# A nanobody against bacterial PurH: review of the interface

Target, bacterial bifunctional purine biosynthesis protein PurH (possibly a single domain): MEALIYAWKAVSVLKSNAIAIAKKDSVLGLGCGQTSRIDAVQLALWKAKKFGHDLTDSVCASDGFFPFRDCIDTLAKNGISAIIQPGGSKNDAECISACNELNIAMVFTGFRHFKH

Starting nanobody, a 125-residue VHH: QVQLVESGGGSVQAGGSLRLSCAASGSPLSRYNLGWFRQAPGKEREGVAALVPVLDRTYYANSVKGRFTVSLDNAKNTVYLQMNSLKPEDTALYYCAATLVYYEGNLKPEGFDYWGQGTQVTVSA

Here is the predicted structure of the unmutated complex.
């Protein structure tokens, strides 16, 4: 089981707002307990950089939907190349557009999708 | 933007195997969500398989489970579809597809933005 999958499960039980940044073998940064999604993103990035991690091609997992593209823009500036989030924002289309513009993969894991 | 070229199609007898290749240029495939689709004459394009590299997960249509395997070779920037135990009903034009934004488990063509030209697979009885 990859650290990314464990990071995704872990953000679901952390105090909102919660963000994890990870690569295949390790969690690089966490931000949780923040009053806004963007603050949790910035905290996770700050912690990862504080410990000297290379964030290039890292993945971001979020316990809740991104309310605006600002989180995606910030993650992209720091080398994040993939995002895992539940979706369900009124602004999902704005976030989809940001990912396409910035060449970032995004996976919606919400309840509305059939799984086999 | 990513460009996709399929190869490896051909004619084979029922029970045989083929491996399709989809070589990509312009961007690493590991940065995309990937799919294989097919379209038989007179039918709509249908999803065959999907691969989500960031989650290391694969999805298959029920009609091909246990017979087909999707895989990615990052060094060659190529996604493969290994097709075993082929049946005449597998006859179709096969397409490779990629998309940045993916709804997990979705095998519908509308969910994919970038497409190859297709490679023909013909399975004779």
């Amino acid at each position: 089981m990859e650290a990314l999958i464990y990071a995704w499960k872990a953000v679901s039980v952390l105090k909102s707002n919660a963000i994890a940044i990870a690569k295949k073998d390790s969690v690089l940064g966490l931000g949780c307990g923040q009053t806004s999604r963007i603050d949790a993103v910035q905290l996770a990035l700050w912690k990862a950089k504080k410990f000297g991690h290379d964030l290039t091609d890292s993945v971001c997992a979020s316990d809740g939907f991104f309310p605006f593209r600002d989180c995606i823009d910030t993650l992209a500036k720091n080398g994040i190349s993939a995002i895992i989030q539940p979706g369900g924002s009124k602004n999902d289309a704005e976030c989809i557009s940001a990912c396409n513009e910035l060449n970032i993969a995004m996976v919606f894991t919400g309840f509305r999708h059939f799984k086999h | 933007q990513v460009q996709l070229v399929e190869s490896g199609g051909g004619s084979v007898q029922a029970g045989g195997s083929l491996r399709l290749s989809c070589a990509a240029s312009g961007s690493p495939l590991s940065r995309y969500n990937l799919g294989w689709f097919r379209q038989a004459p007179g039918k709509e394009r249908e999803g065959v398989a999907a691969l989500v590299p960031v989650l290391d997960r694969t999805y298959y249509a029920n009609s091909v489970k246990g017979r087909f395997t999707v895989s990615l070779d990052n060094a060659k920037n190529t996604v493969y579809l290994q097709m075993n135990s082929l049946k005449p009903e597998d006859t179709a034009l096969y397409y490779c597809a990629a998309t940045l934004v993916y709804y997990e488990g979705n095998l519908k063509p509308e969910g994919f933005d970038y497409w190859g030209q297709g490679t023909q697979v013909t399975v004779s009885a």

The site centred on the target's Ala105–Phe108 strand, against which the binder's CDR3 laid backbone hydrogen bonds. CDR2 met a hydrophobic patch around target Val59, Ala82 and Ile84, and CDR1 reached target Asp57. Every structure and binding outcome described here was computed, not measured.

Both chains are numbered sequentially, without an antibody numbering scheme. Mutations always refer to the binder, and each round was compared with the parent sequence, the best design up to that point.

## CDR3 beside target Phe108

Round 1 tested p.Tyr103Asn + p.Gly105Glu. Binder Tyr103 had rested on target Phe108, while Gly105 had no consistent partner. The mutations were predicted to impair binding severely. No reliable pose emerged, perhaps because this parent depended on the aromatic contact or on glycine's flexibility.

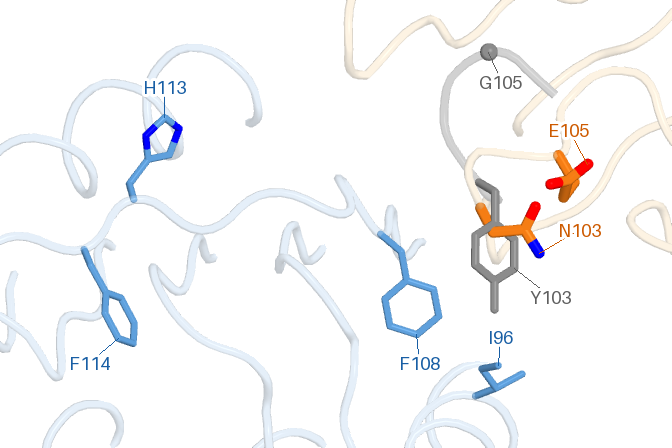
The p.Tyr103Asn + p.Gly105Glu sites near target Ile96 and Phe108, with old side chains gray, new ones orange and target residues blue. Here and below, any dashes link polar atoms that lie close in one sampled model; the discussion ignores those that don't recur across predictions.

Round 2 combined p.Arg31Gln + p.Tyr102Lys + p.Tyr103Ser. In CDR1, Arg31 had formed a salt bridge with target Asp57 and touched Ser81; in CDR3, Tyr102 had bonded backbone to backbone with target Met106 and Phe108, next to the Tyr103 ring contact. The calculation strongly disfavored the variant. It could not be placed with confidence, plausibly because a charge pair and aromatic bulk disappeared together.

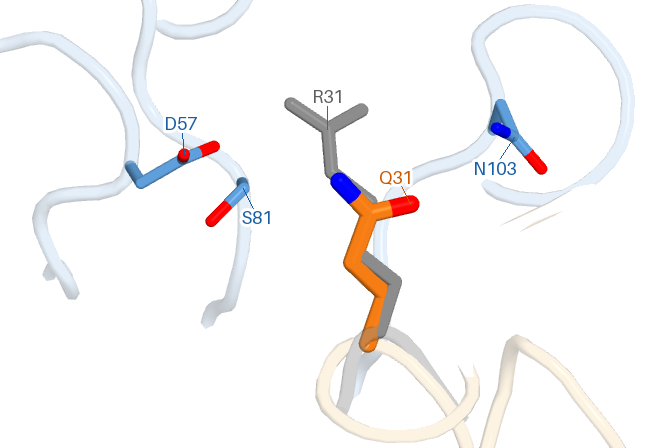
The p.Arg31Gln site near target Asp57 and Ser81, with the variant laid onto the parent's pose.

Round 3, p.Arg31Leu + p.Tyr103Lys, replaced the same salt-bridging arginine and the tyrosine on target Phe108. Predicted binding was greatly diminished. The pose was again uncertain, so sparing binder Tyr102 had not been enough. Loss of the ring at 103 was the common thread so far, though never tested alone.

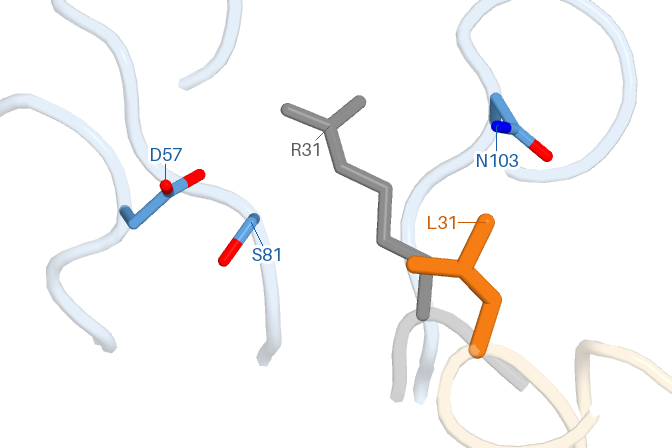
The p.Arg31Leu site beside target Asp57, Ser81 and Asn103.

Round 4 introduced p.Asp56Leu + p.Tyr103Phe. Asp56 in CDR2 had sat near the like-charged target Glu2, and Tyr103 against target Phe108. The modelled interaction stayed about as strong, and the parent was kept. Binder Phe103 preserved the packing, suggesting that the hydroxyl was dispensable. Leu56 removed the charge conflict but only grazed target Met1 and Glu2.

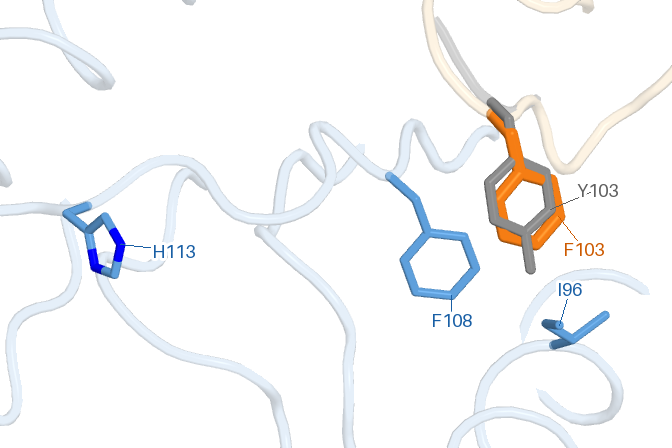
The p.Tyr103Phe site with target Ile96, Phe108 and His113.

## The strand pairing and its flanks

Round 5 made p.Asn33Leu + p.Tyr102Phe + p.Glu104Val. Asn33 in CDR1 had brushed the target strand, while Tyr102 and Glu104 had hydrogen-bonded to its backbone. Predicted binding was essentially unchanged, so the parent remained. Those bonds survived, as main-chain bonds can, and binder Val104 added packing on target Thr109. Possibly offsetting this, Leu33 found no partner and CDR2 traded target Val59, Ala82 and Ile84 for Leu4.

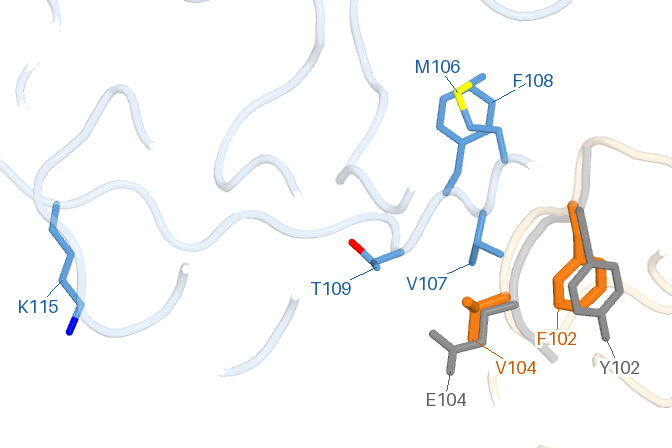
The p.Glu104Val + p.Tyr102Phe sites along target Met106 to Thr109.

Round 6 tried p.Arg31Lys + p.Val54Ile + p.Glu104Ile. Arg31 had paired with target Asp57, Val54 in CDR2 had contacted target Val59 and Ala82, and Glu104 had offered only its backbone bond. The modelled interface improved, and this became the parent sequence. Binder Ile104 kept that bond and covered target Val107 and Thr109, a natural fit for a branched hydrophobic residue along a strand. Ile54 reached target Leu4, Ala82, Ala105 and Val107, while Lys31 exchanged the salt bridge for a hydrogen bond to the target Asn103 backbone. Added nonpolar packing probably helped, though no mutation was isolated.

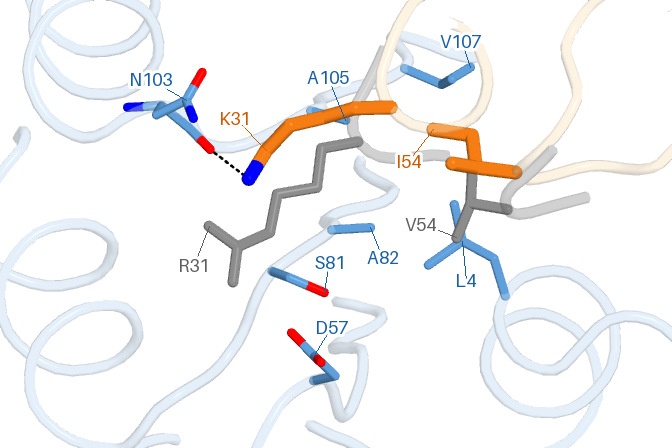
The p.Val54Ile + p.Arg31Lys sites with target Leu4, Asp57, Ala82, Asn103 and Val107.

Round 7 applied p.Ile54Val + p.Tyr102Phe + p.Phe112Lys. Ile54 had held its newly gained contacts, Tyr102 had paired with the target strand, and Phe112 in CDR3 had touched nothing steadily. The combination was predicted to boost binding and was carried forward. Binder Lys112 packed against target Asn100 and hydrogen-bonded with it, a polar partnership that may explain the gain. Val54 returned to target Val59 and Ala82, Phe102 maintained the pairing, and binder Asn33 gained a bond to the target Met106 backbone.

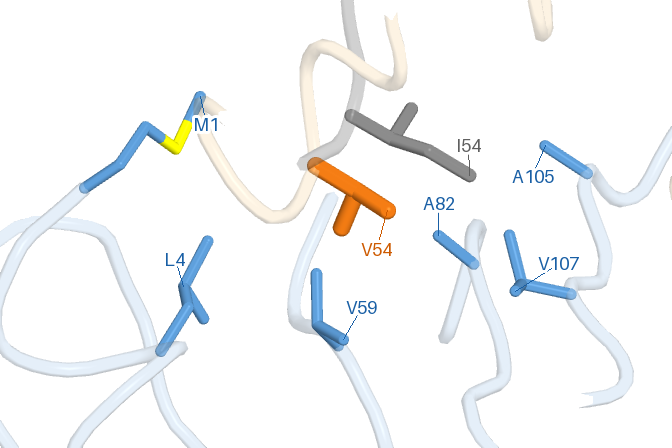
The p.Ile54Val site among target Leu4, Val59, Ala82 and Val107.

## CDR3 between the strand and the Asn100 helix

Round 8 examined p.Phe102Leu + p.Tyr103Phe + p.Gly111Ser. The two aromatic residues had supplied strand pairing and packing on target Phe108, respectively; Gly111 had lightly touched target Ile96 and Asn100. The modelled interaction got weaker. Positions 102 and 103 kept their roles, but binder Lys112 lost part of its hold on target Asn100. A side chain at 111 may have disturbed its neighbour.

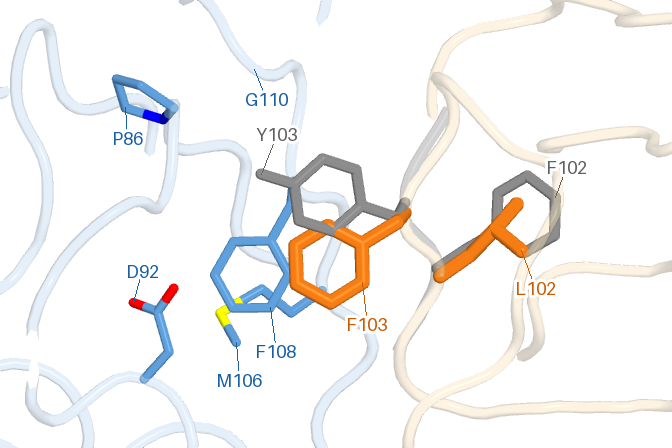
The p.Phe102Leu + p.Tyr103Phe sites near target Pro86, Met106 and Phe108.

Round 9 returned to p.Tyr103Asn + p.Gly105Glu, with Tyr103 still on target Phe108 and Gly105 still unengaged. The calculation favored the variant, which became the parent sequence. Binder Asn103 still packed on target Phe108, now joined by binder Glu110, and binder Val101 reached target Cys99. Glu105 skimmed the target from Phe108 to Arg112 without forming a salt bridge. The same mutations had erased the pose in round 1, so contacts acquired since then had probably made the ring at 103 unnecessary.

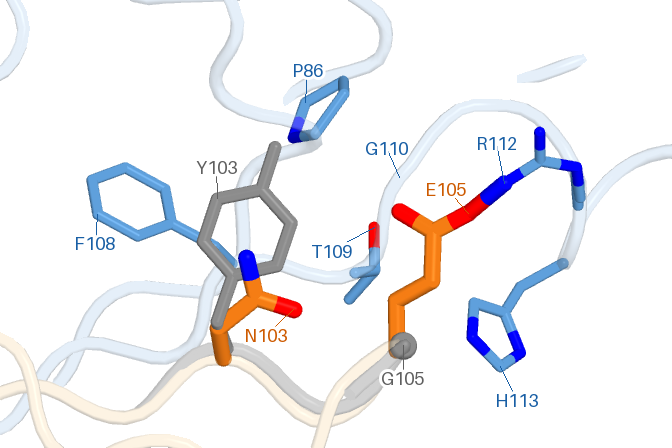
The p.Gly105Glu + p.Tyr103Asn sites beside target Phe108, Thr109, Gly110 and Arg112.

Round 10 paired p.Asp56Val + p.Leu100Ser. Asp56 had by now settled against target Met1, and Leu100 in CDR3 had packed on target Asn103 while bonding to the Met106 backbone. The pair was predicted to impair binding. Binder Ser100 kept the backbone bond and added one to target Asn100, but the leucine's packing was gone, and Val56 left target Met1. The new polar contact apparently did not repay the lost surface.

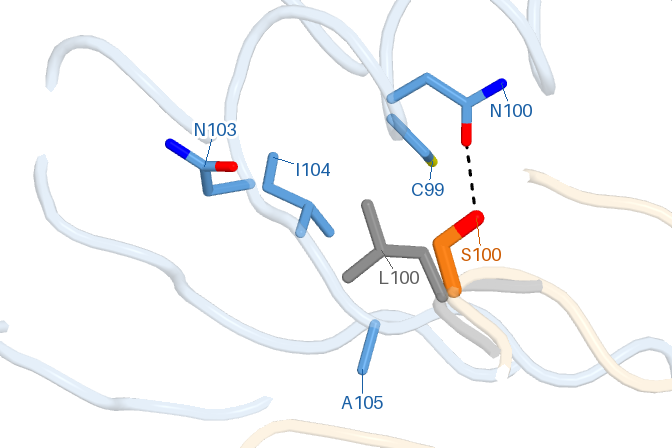
The p.Leu100Ser site near target Cys99, Asn100 and Asn103.

Round 11 comprised p.Leu100Met + p.Asn103Asp + p.Gly111Thr. These binder residues had lain against target Asn103, against Phe108, and loosely beside Ile96 and Asn100, respectively. The modelled interface deteriorated sharply. Met100 and Asp103 retained their partners, but Thr111 pressed on target Asn100 while binder Lys112 lost its packing and backbone bond there. As in round 8, crowding at 111 was a possible cause, although the new charge beside target Phe108 might also have been costly.

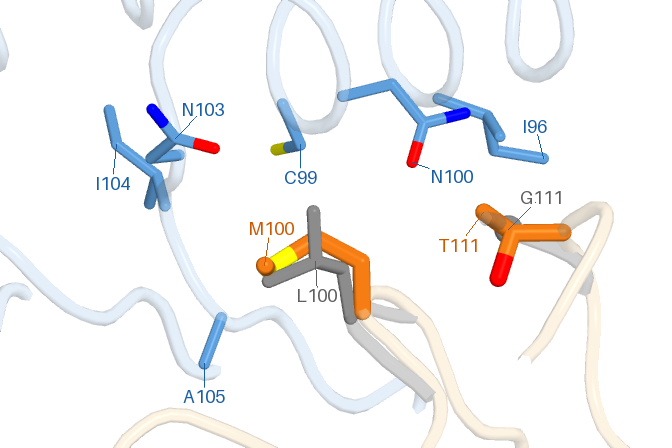
The p.Leu100Met + p.Gly111Thr sites with target Ile96, Asn100, Asn103 and Ile104.

Round 12 tested p.Lys31Arg + p.Leu34Val + p.Lys112Phe. Lys31 had only grazed target Ala105, Leu34 in CDR1 had no steady contact, and Lys112 had engaged target Asn100. The variant was heavily disfavored by the calculation. Binder Arg31 recovered the salt bridge to target Asp57, yet Phe112 made no lasting contact and the pose shifted, breaking the bond from binder Asn33 to target Met106. Releasing target Asn100 may have let the nanobody slide.

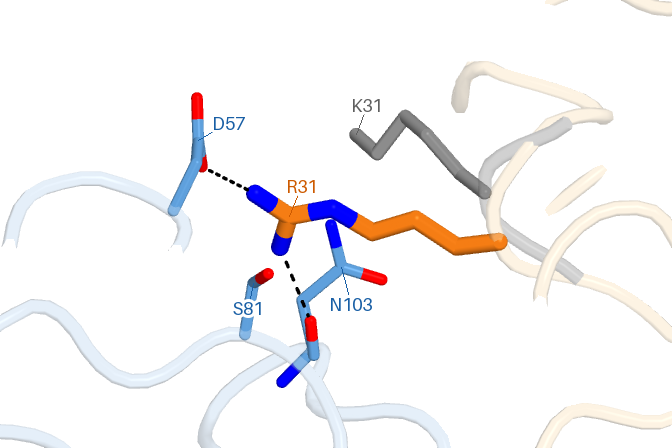
The p.Lys31Arg site with target Asp57, Ser81 and Asn103.

Round 13 used p.Pro53Ala + p.Lys112Phe, changing a CDR2 proline with no steady partner and the lysine on target Asn100. A large drop in binding was predicted. Neither new residue engaged the target, binder Asn33 again lost its bond, and Val54 again moved toward target Leu4. The repeated pattern implicated the loss of Lys112, although removing proline could also have loosened CDR2.

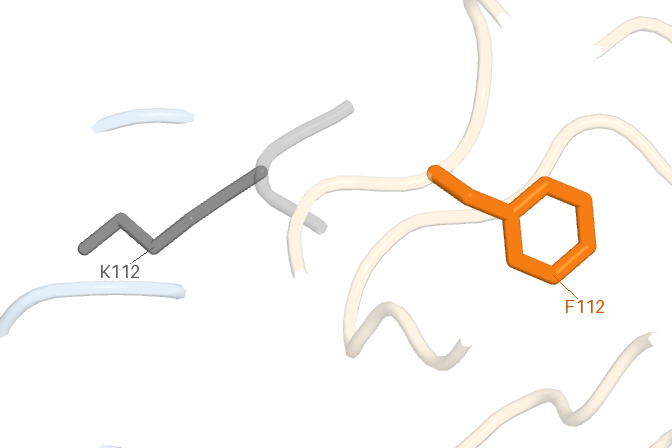
The p.Lys112Phe site, with the parent laid onto the new pose and no target residue close enough to draw.

## CDR2 and the hydrophobic surfaces

Round 14 brought p.Leu55Asn + p.Gly111Ala. Leu55 in CDR2 had nestled against target Trp8 and Ile84, and Gly111 had lain near target Ile96 and Asn100. The modelled interaction became much weaker. Binder Asn55 scarcely reached target Leu4, Ile5 and Ile84, while Ala111 made the same faint contacts as glycine. A polar amide was probably a poor match for this oily patch.

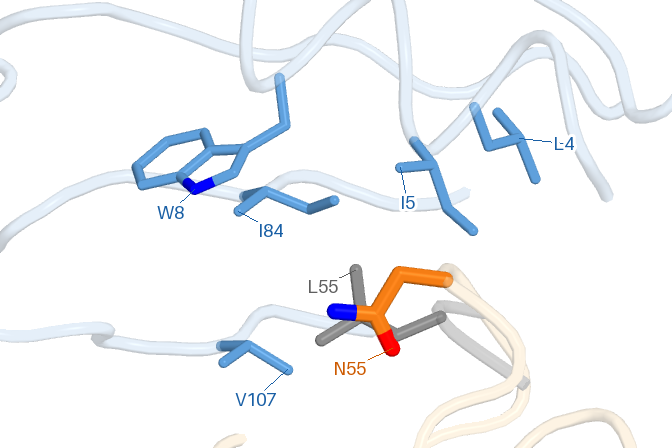
The p.Leu55Asn site facing target Leu4, Ile5, Trp8 and Ile84.

Round 15 changed CDR2 with p.Leu55Ala + p.Asp56Leu + p.Tyr59Met. Leu55 had covered target Trp8 and Ile84, Asp56 had touched target Met1, and Tyr59 had no stable contact. These mutations were predicted to diminish binding. Binder Ala55 just brushed target Ile5, Leu56 lay on target Glu2, and Met59 stayed unengaged. Alanine was likely too short, suggesting that position 55 needed reach as well as hydrophobicity.

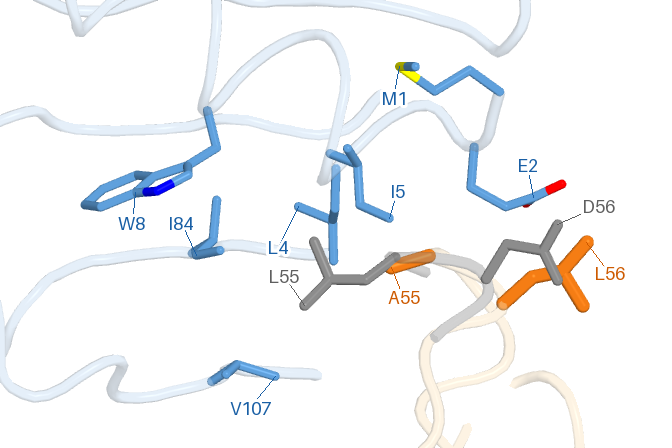
The p.Leu55Ala + p.Asp56Leu sites near target Met1, Glu2, Ile5, Trp8 and Ile84.

Round 16 assessed p.Val52Glu + p.Val101Ile + p.Glu105Ser. Val52 in CDR2 had grazed target Val107, Val101 had sat among target Ile96, Cys99, Met106 and Phe108, and Glu105 had skimmed the loop beyond. The modelled interface deteriorated markedly. Binder Ile101 kept all of valine's partners, but Glu52 put a carboxylate against nonpolar target Val107, a plausible penalty. Binder Leu55 also left target Trp8, and Glu110 left target Phe108.

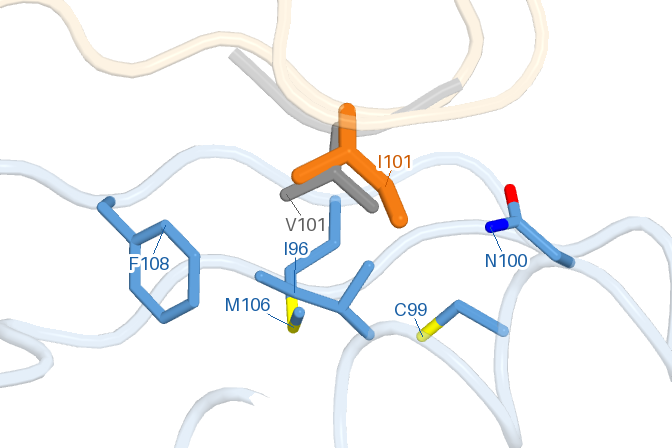
The p.Val101Ile site among target Ile96, Cys99, Met106 and Phe108.

Round 17 made p.Val101Pro + p.Phe102His, replacing the valine in that hydrophobic cluster and the phenylalanine paired with target Met106 and Phe108. Binding was predicted to be badly impaired. No dependable pose was found. Proline restricts the backbone and may have distorted the paired segment, though the histidine could have contributed.

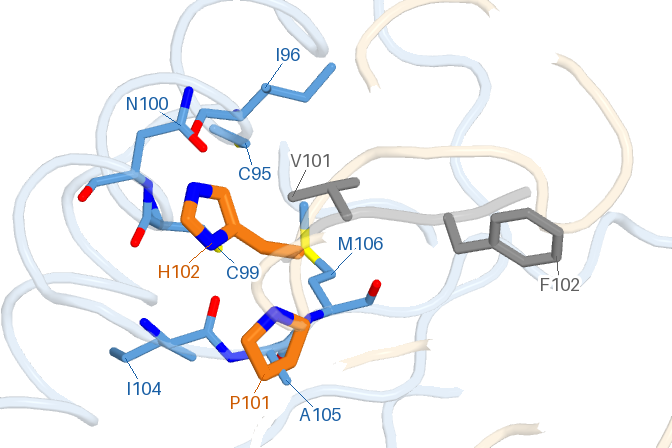
The p.Val101Pro + p.Phe102His sites near target Ile96, Cys99 and Met106, with the variant laid onto the parent's pose.

Round 18 combined p.Tyr32His + p.Val54Ala + p.Leu100Lys. Tyr32 in CDR1 had lightly touched target Asn103, Val54 had packed on target Val59 and Ala82, and Leu100 had contacted target Asn103 and Met106. The calculation disfavored the set. Binder Lys100 preserved leucine's contacts and Lys31 gained a salt bridge to target Asp57, but His32 disengaged, Ala54 made only glancing contacts, and Leu55 lost target Trp8. Thinner CDR2 packing was a likely cause.

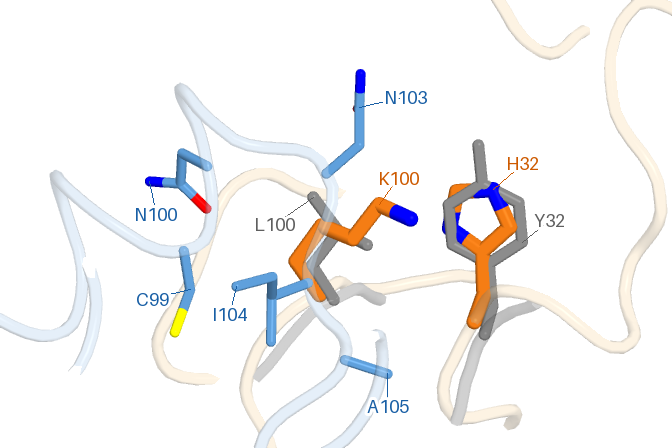
The p.Leu100Lys + p.Tyr32His sites near target Asn100, Asn103 and Ile104.

## What the target wants from a binder

The best design came from round 9 and carried p.Arg31Lys + p.Tyr102Phe + p.Tyr103Asn + p.Glu104Ile + p.Gly105Glu + p.Phe112Lys. Its interface was confidently modelled, and it was predicted to bind far better than the starting nanobody.

Final sequence: QVQLVESGGGSVQAGGSLRLSCAASGSPLSKYNLGWFRQAPGKEREGVAALVPVLDRTYYANSVKGRFTVSLDNAKNTVYLQMNSLKPEDTALYYCAATLVFNIENLKPEGKDYWGQGTQVTVSA

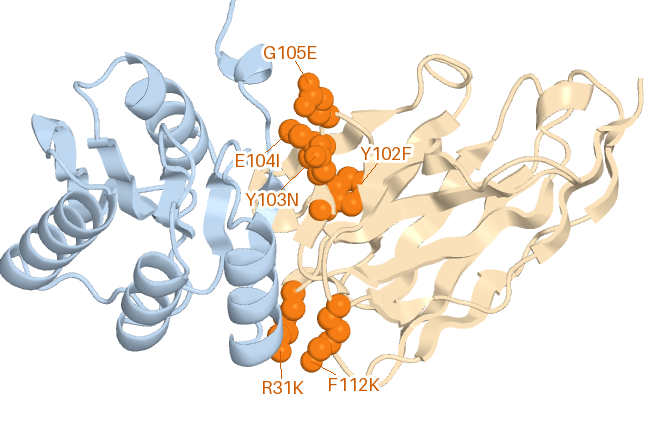
The final complex, with the target pale blue, the binder pale orange and side chains differing from the start as orange spheres.

The predictions favored a CDR3 paired with the backbone of target Met106 and Phe108 through binder positions 100, 102 and 104. Leu100, Val101, Phe102 and Ile104 made this segment largely hydrophobic, with Val101 in the target's Ile96–Cys99–Met106–Phe108 cluster and Ile104 over target Val107 and Thr109. Binder position 103 packed on target Phe108, with an aromatic ring preferred early and asparagine accepted in the later background.

On the flanks, the calculation favored binder Lys112 against target Asn100, with glycine at 111, and aliphatic CDR2 residues: valine or isoleucine at 54 near target Ala82, and leucine at 55 on target Trp8 and Ile84. A salt bridge to target Asp57 was optional and did not rescue designs that lost contacts elsewhere.

The predictions argued against small or polar residues at binder position 55, alanine at 54, an acid at 52, serine at 100, proline at 101, a side chain at 111 and phenylalanine at 112. Every round changed several residues, so each of these preferences remained an inference from combinations.